User: What is the target, and where does the nanobody sit on it?
Target: MNSLLHLQPSNYHGDFVRPSERATLRVVRDAIEYIDAHLAEPLTMKTIANNIHMSIRSIQQGFRTQLGVTPIAYVRERRLVRVHDELADALPSDGAKVTAIATRWGFAHLGSFAAEYRKRWGESPSETLRR
Starting nanobody: QVQLQESGGGLVQPGGSLRLSCAASGTGRYIHNLGWYRQAPGKERELVASITLGGITNYAESVEGRFTISRDNVKNTLYLQMNSLKPEDTAMYYCRDRVFDSWGQGTQVTVSS

Backbone model:
């Protein structure tokens, strides 16, 4: 049987991706684009899956294999980045400003938020704001 | 769209070491599934090492044990520590966001006596 190997493109950047992996990357890409566009809104696996027209299972599997994190963990990471960027761009202010920014990005409990923030950024939200 | 900029390339003797950096900036300022790729003269670009957001690494057989990929999520920076360099490692090195297919401009590594 003649192989299609002689017809394979040689111009790719050395990263040959199987068709099933390309489909998985497409699912992950679509989910990331939806999540990033809706970070300030409620996000659940049902909401994400319904809006990108994919099963919850395929999204979860894609995130596990391509990102090494769950979709919900990705949402929280992206929200932490948005809070950090907003604090870094702001002038120093009182704790109420930190609370308002954290709440806007979906963090309901300030104490757990602050702990996650310090773990991610190596400093408190207030320290970022003061700089 | 994330913007990627490599640095740290240069000329080094065989057996030497270099550390490449890839800074991520722009509207995204975050790192998904990142990889280092290289392209030697007359050859196709190849994957050298990759690392996911969750920290899962993968290495090309030719560099395993000599190269170490890492990421600093605070600085949004990807690193490639290259030890025991060989003339065969001479190439232009690129960083890439593998999910969105975004590439840096590259940094040259030359291993020659």
């Amino acid at each position: 049987m003649n192989s299609l190997l002689h017809l394979q493109p040689s111009n790719y950047h050395g990263d040959f991706v199987r068709p099933s992996e390309r489909a998985t990357l497409r699912v992950v890409r679509d989910a990331i684009e939806y999540i990033d566009a809706h970070l300030a809104e409620p996000l659940t696996m049902k909401t994400i899956a319904n809006n990108i027209h994919m099963s919850i299972r395929s999204i979860q599997q894609g995130f596990r294999t391509q990102l090494g994190v769950t979709p919900i963990a990705y949402v929280r990471e992206r929200r932490l980045v948005r809070v950090h960027d907003e604090l870094a761009d702001a002038l120093p202010s009182d704790g109420a400003k930190v609370t308002a920014i954290a709440t806007r990005w979906g963090f309901a409990h300030l104490g757990s938020f602050a702990a996650e923030y310090r773990k991610r950024w190596g400093e408190s939200p207030s320290e970022t704001l003061r700089r | 769209q994330v913007q990627l900029q490599e640095s740290g390339g240069g000329l080094v003797q065989p057996g030497g070491s270099l550390r490449l950096s890839c800074a991520a900036s722009g509207t995204g300022r975050y790192i998904h599934n990142l990889g280092w790729y290289r392209q030697a003269p007359g050859k196709e670009r190849e994957l050298v090492a990759s690392i996911t957001l969750g920290g899962i690494t993968n290495y090309a057989e030719s560099v395993e044990g000599r190269f170490t990929i890492s990421r600093d999520n605070v600085k949004n920076t990807l690193y490639l520590q290259m030890n025991s360099l060989k003339p065969e490692d001479t190439a232009m090195y690129y960083c890439r966001d593998r999910v969105f297919d975004s590439w840096g401009q590259g940094t040259q590594v030359t291993v020659s006596s």

Expert: It is an AraC/XylS-type helix-turn-helix domain protein from Mycolicibacterium. The nanobody's CDR loops meet a helical surface including target Arg29, Ile32, Tyr74 and Arg78, plus the Gln66–Gly68 stretch, where a helix runs into a loop. All structures and effects on binding here are computed predictions, not measurements. Numbering is sequential along each chain, and each variant is compared with the template, the best design so far.

User: Binder Tyr30 rests on target Arg78, Arg98 pairs with target Asp15, and Phe100 covers target Arg29, Ile32 and Glu33. Does Tyr30→Glu/Arg98→Gly/Phe100→Trp send binding up, down or nowhere?

Expert: Down, by prediction. Glu30 forms a salt bridge with target Arg78, but the Asp15 bridge disappears, Trp100 misses Ile32, and binder Val99 stops leaning on target Arg29. No single replacement can be blamed.

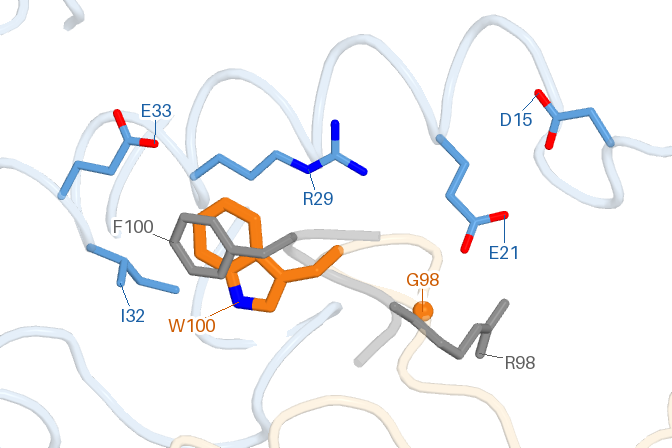
Phe100→Trp and Arg98→Gly near target Asp15, Arg29 and Glu33, with old side chains gray, new ones orange and target residues blue. In every panel, a dashed line is a polar contact in that particular model; the discussion ignores those that don't recur across predictions.

User: Binder Gly28 grazes target Arg78. Does Gly28→Ala gain affinity?

Expert: No, predicted affinity is about unchanged. Ala28 finds no lasting partner, while binder Tyr30 picks up target Tyr74. A methyl seems tolerated here.

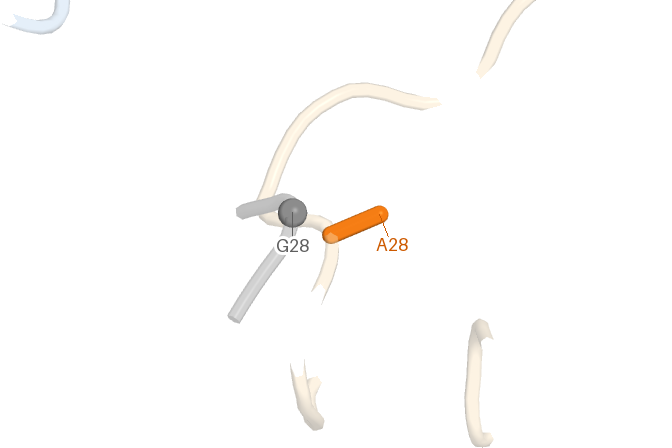
Gly28→Ala, with no target residue close enough to draw.

User: Binder Thr52 touches target Gln66 and Leu67, hydrogen-bonding to the latter's backbone. Does Thr52→Pro undermine that fit?

Expert: Yes, modelled binding weakens. Pro52 retains only contact with Leu67, and the nanobody shifts. Proline cannot donate a hydrogen bond, which probably matters here.

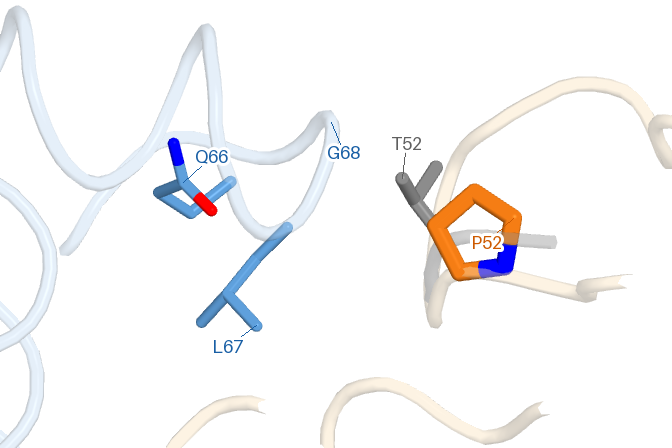
Thr52→Pro beside target Gln66, Leu67 and Gly68.

User: Should I expect Arg98→Ile, at the salt bridge to target Asp15, to leave binding intact or change it?

Expert: Expect it to stay about intact. Ile98 has no consistent target contact, so the bridge appears dispensable, perhaps because water competes for those charges.

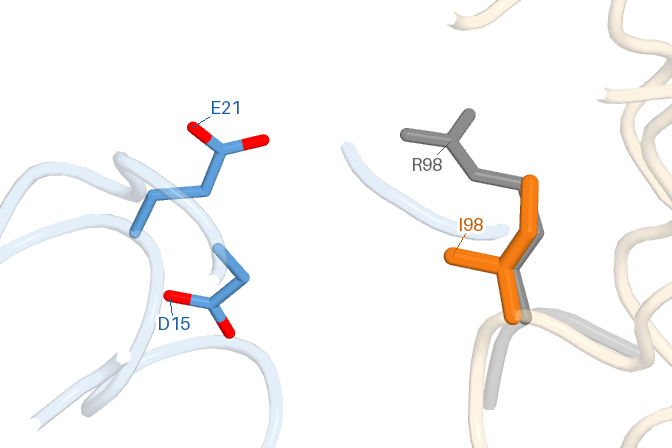
Arg98→Ile near target Asp15 and Glu21.

User: The binder's own Arg29 has no lasting target contact. Up, down or flat for Arg29→Tyr?

Expert: Up, in the prediction, and this becomes the template. Tyr29 has no lasting contact either, so its contacts do not explain the gain.

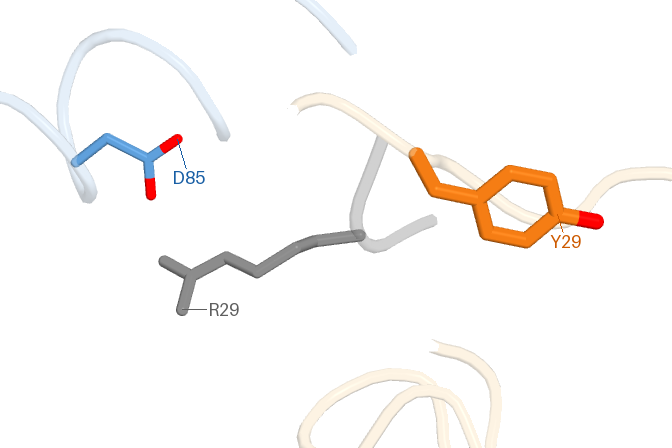
Binder Arg29→Tyr near target Asp85.

User: Binder Tyr30 now hydrogen-bonds to target Glu77 and lies against it, Arg78 and Val81. Gly28 still grazes Arg78, and Thr52 bonds to Leu67. Does Gly28→Leu/Tyr30→Phe/Thr52→Asp raise affinity?

Expert: No, predicted affinity falls sharply. In a shifted pose, Leu28 skims target Ile32 and Asp36, Phe30 keeps only Glu77 and Val81, and Asp52 touches Leu67 without bonding. Losing both hydroxyls may contribute.

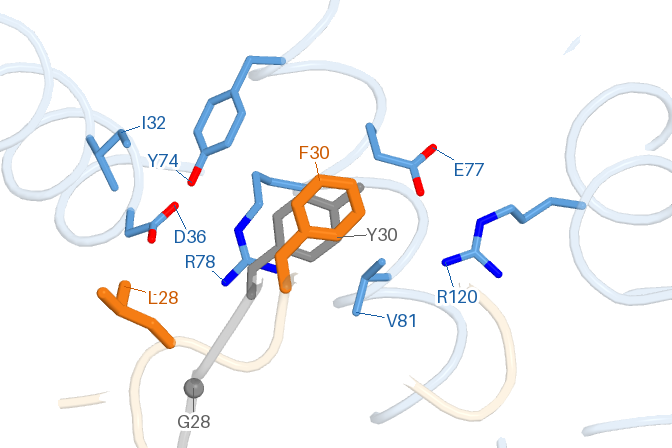
Tyr30→Phe and Gly28→Leu near target Ile32, Glu77 and Arg78, with the old binder laid onto the new pose.

User: Binder His32 touches target Ile32 and hydrogen-bonds to Tyr74. Thr52 and Leu53 both bond to target Leu67, with Leu53 also against Tyr74. Does His32→Phe/Thr52→Leu/Leu53→Tyr undermine the template?

Expert: Yes, computed binding drops. Tyr53 additionally reaches target Val69 and Glu77, but Phe32 and Leu52 lose their predecessors' hydrogen bonds. The nanobody moves, and its Asn73 releases target Arg120. The combined bulk may fit poorly.

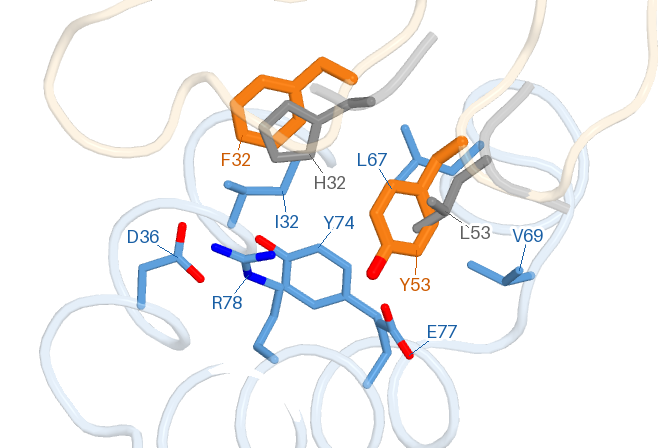
Leu53→Tyr and His32→Phe among target Ile32, Leu67, Val69 and Tyr74.

User: Binder Asn33, Leu53 and Val99 hydrogen-bond to target Gln66, Leu67 and Arg29, respectively. Would Asn33→Leu/Leu53→Val/Val99→Tyr change binding?

Expert: Yes, predicted binding is much worse. The complex cannot be placed reliably, so there are no new contacts to interpret. Disturbing three attachment points together may be too much.

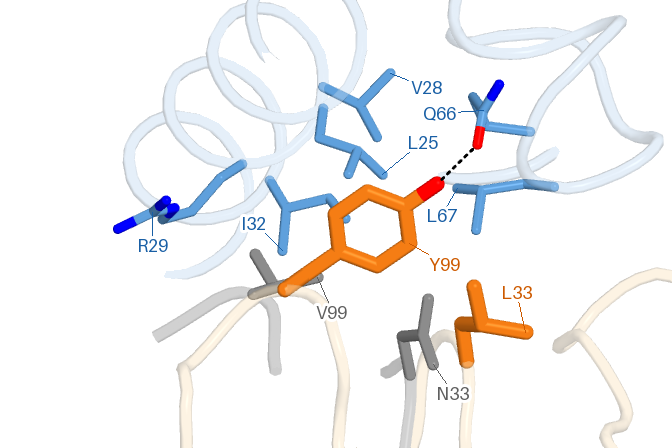
Val99→Tyr and Asn33→Leu near target Arg29, Gln66 and Leu67.

User: Binder Ile31 has no regular partner, His32 meets target Ile32 and Tyr74, and Phe100 covers target Arg29, Ile32 and Glu33. Which way does Ile31→Leu/His32→Leu/Phe100→Trp move binding?

Expert: Up, as modelled, and all three enter the template. Leu31 stays unengaged, Leu32 nestles against target Leu67 and Tyr74, and Trp100 lies on Arg29 and Glu33. Leucine plausibly suits that hydrophobic patch despite the lost histidine hydrogen bond, but the credit is shared.

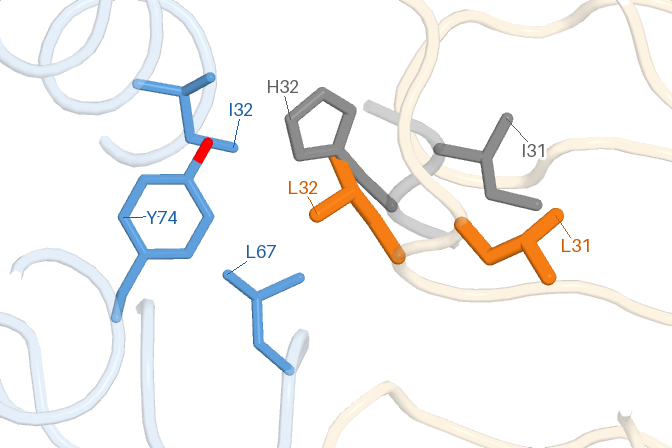
His32→Leu and Ile31→Leu near target Ile32, Leu67 and Tyr74.

User: With binder Trp100 on target Arg29 and Glu33, is Trp100→Tyr an affinity gain?

Expert: No, it lowers predicted affinity. Tyr100 holds only Arg29, although binder Val99 regains packing there. The broader indole probably spans both long side chains better.

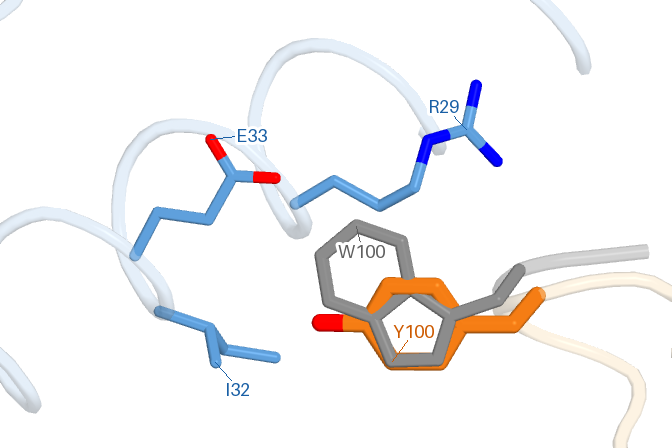
Trp100→Tyr beside target Arg29, Ile32 and Glu33.

User: Binder Arg98 now only brushes target Glu21 and Leu25. Does Arg98→Trp undermine the template?

Expert: Yes, severely, in the prediction. Trp98 meets target Gln8 and the pose changes: binder Leu32 gains target Ile32, but Tyr30 loses Val81 and Leu53 loses Val69. Since isoleucine is tolerated in the earlier template, the likely trouble is tryptophan's bulk.

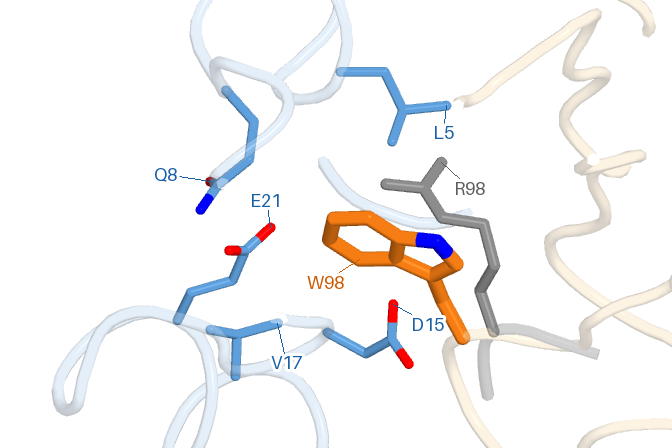
Arg98→Trp near target Gln8, Asp15 and Glu21.

User: Binder Leu53 bonds to target Leu67 and touches Val69 and Tyr74, while Ile56 and Asp101 skim target Gly68 and Arg29, respectively. Does Leu53→Phe/Ile56→Pro/Asp101→Thr leave binding intact?

Expert: No, expect it to worsen greatly. Phe53 keeps the backbone bond and extends to target Glu77, which binder Tyr30 stops resting on. Pro56 and Thr101 remain peripheral. The ring may crowd Tyr30, or proline may strain CDR2.

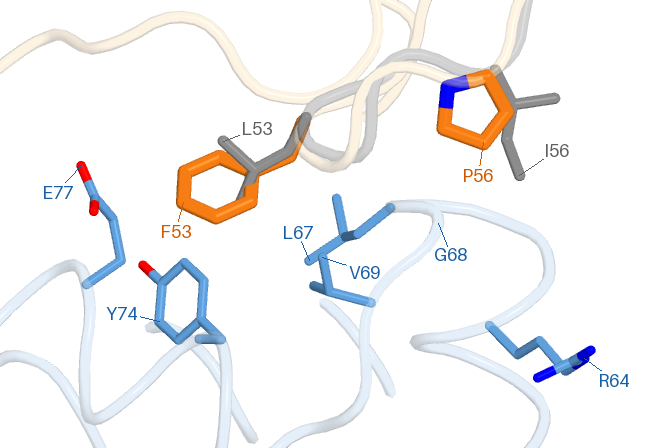
Leu53→Phe and Ile56→Pro near target Leu67, Gly68, Tyr74 and Glu77.

User: Binder Tyr30 holds target Glu77, Arg78 and Val81, while Leu53 and Val99 bond through their backbones to target Leu67 and Arg29. Up, down or flat for Tyr30→Met/Leu53→Ile/Val99→Pro?

Expert: Far down, by prediction. Met30 loses Val81 and the Glu77 hydrogen bond, Pro99 keeps its bond, and Ile53 loses both its backbone bond and target Tyr74. Branching next to the backbone may disturb that pairing, though this is not isolated.

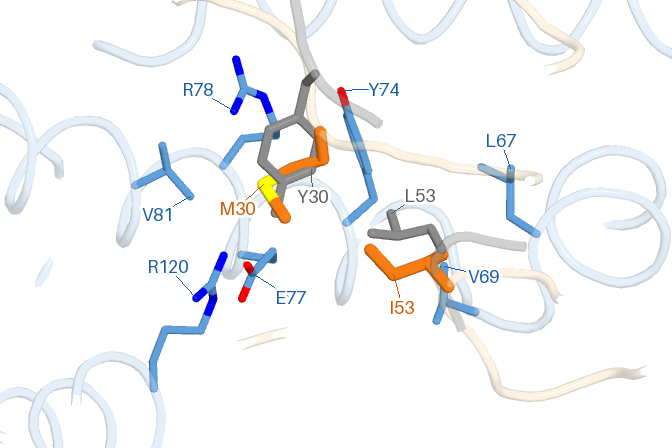
Tyr30→Met and Leu53→Ile near target Leu67, Tyr74, Glu77 and Arg78.

User: Binder Asn33 hydrogen-bonds to the backbone of target Gln66. Does Asn33→Asp improve affinity?

Expert: No, computed affinity drops steeply. Asp33 hardly reaches Gln66 or Leu67, and a new bridge from binder Arg98 to target Glu21 does not compensate. Asparagine probably donates to a backbone carbonyl, which charged aspartate cannot do.

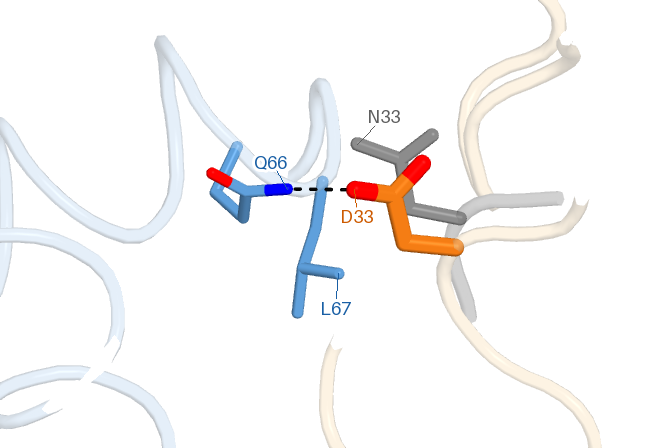
Asn33→Asp beside target Gln66 and Leu67.

User: Does Tyr30→Pro, at the contact with target Glu77, Arg78 and Val81, undermine the template?

Expert: Yes, predicted binding declines. Pro30 keeps only Arg78, and the nanobody shifts, bringing its Tyr29 onto target Ile32 and Asp36. Proline's rigid backbone may reshape CDR1.

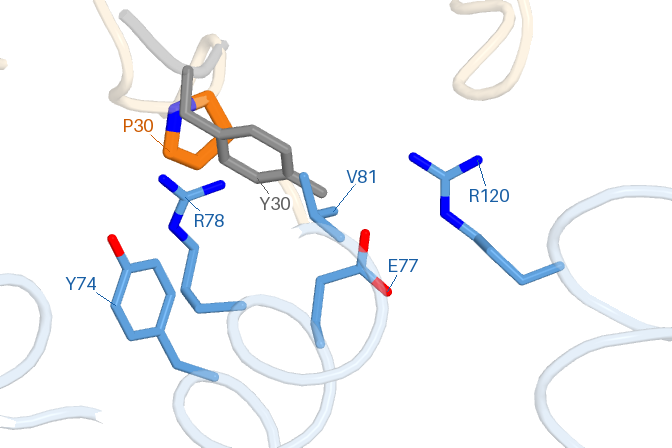
Tyr30→Pro near target Glu77, Arg78 and Val81.

User: Binder Asp101 just brushes target Arg29. Would Asp101→Ile change binding?

Expert: Yes, for the worse, as modelled. Ile101 is equally marginal, so contacts explain little. Aspartate might offer longer-range attraction to the arginine or support CDR3's shape.

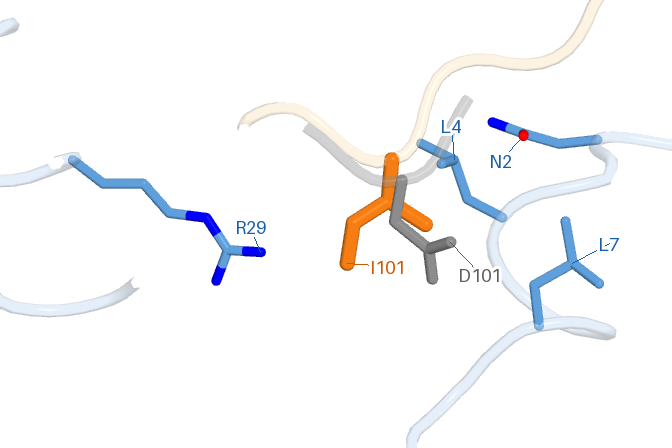
Asp101→Ile near target Leu4, Leu7 and Arg29.

User: Binder Tyr30 still bonds to target Glu77 and touches Arg78 and Val81. Which direction for Tyr30→Ile?

Expert: Up, in the prediction, giving a new template. Ile30 touches only Arg78, and binder Leu53 leaves target Tyr74. The lost contacts do not explain a gain, but isoleucine may fit well against arginine's hydrocarbon stem.

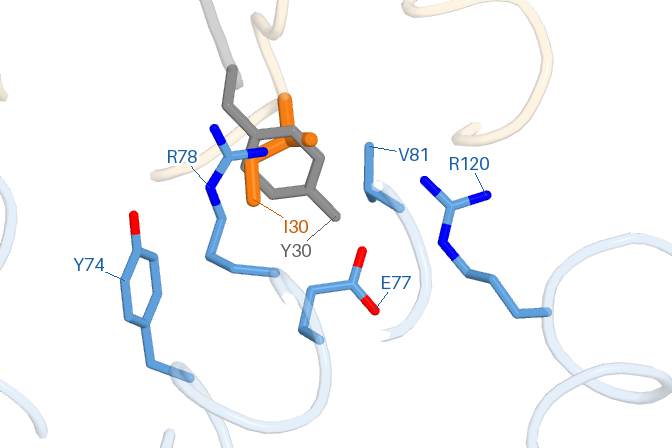
Tyr30→Ile near target Glu77, Arg78 and Val81.

User: With binder Ile30 against target Arg78, does Ile30→Val gain affinity?

Expert: No, predicted affinity falls. Val30 still meets Arg78, but being a carbon shorter, it probably covers it less well.

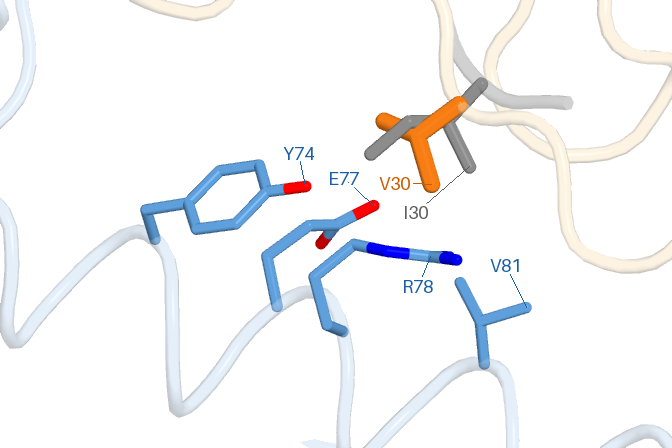
Ile30→Val near target Tyr74, Glu77 and Arg78.

User: Which design is best overall?

Expert: The one carrying Arg29→Tyr/Tyr30→Ile/Ile31→Leu/His32→Leu/Phe100→Trp. It is predicted to bind far better than the start, with a confidently modelled interface.
Final nanobody: QVQLQESGGGLVQPGGSLRLSCAASGTGYILLNLGWYRQAPGKERELVASITLGGITNYAESVEGRFTISRDNVKNTLYLQMNSLKPEDTAMYYCRDRVWDSWGQGTQVTVSS

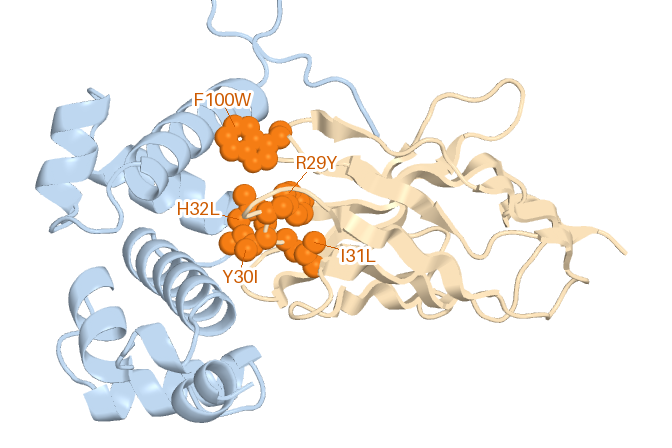
The final complex, with the target pale blue, the binder pale orange and side chains differing from the start as orange spheres.

User: What does this target want from a binder?

Expert: The predictions favor hydrogen bonds to the target's backbone: binder Asn33 to Gln66, and Thr52, Leu53 and Gly54 to Leu67. The binder backbone at Gly28, Asn73 and Val99 also bonds to target Arg78, Arg120 and Arg29, respectively.

Around these, they favor well-sized hydrophobic side chains: Ile30 on target Arg78, Leu53 on Val69, Leu32 on Leu67 and Tyr74, and Trp100 across target Arg29, Ile32 and Glu33. Leu32 arrives only in combination, and binder Tyr29 helps without an evident contact.

They disfavor aspartate at binder position 33, proline at 30 or 52, valine at 30, tryptophan at 98, tyrosine at 100 and isoleucine at 101. Every variant replacing Leu53 also fares worse, though always alongside other replacements. Extra contacts or salt bridges alone are a poor guide to predicted binding.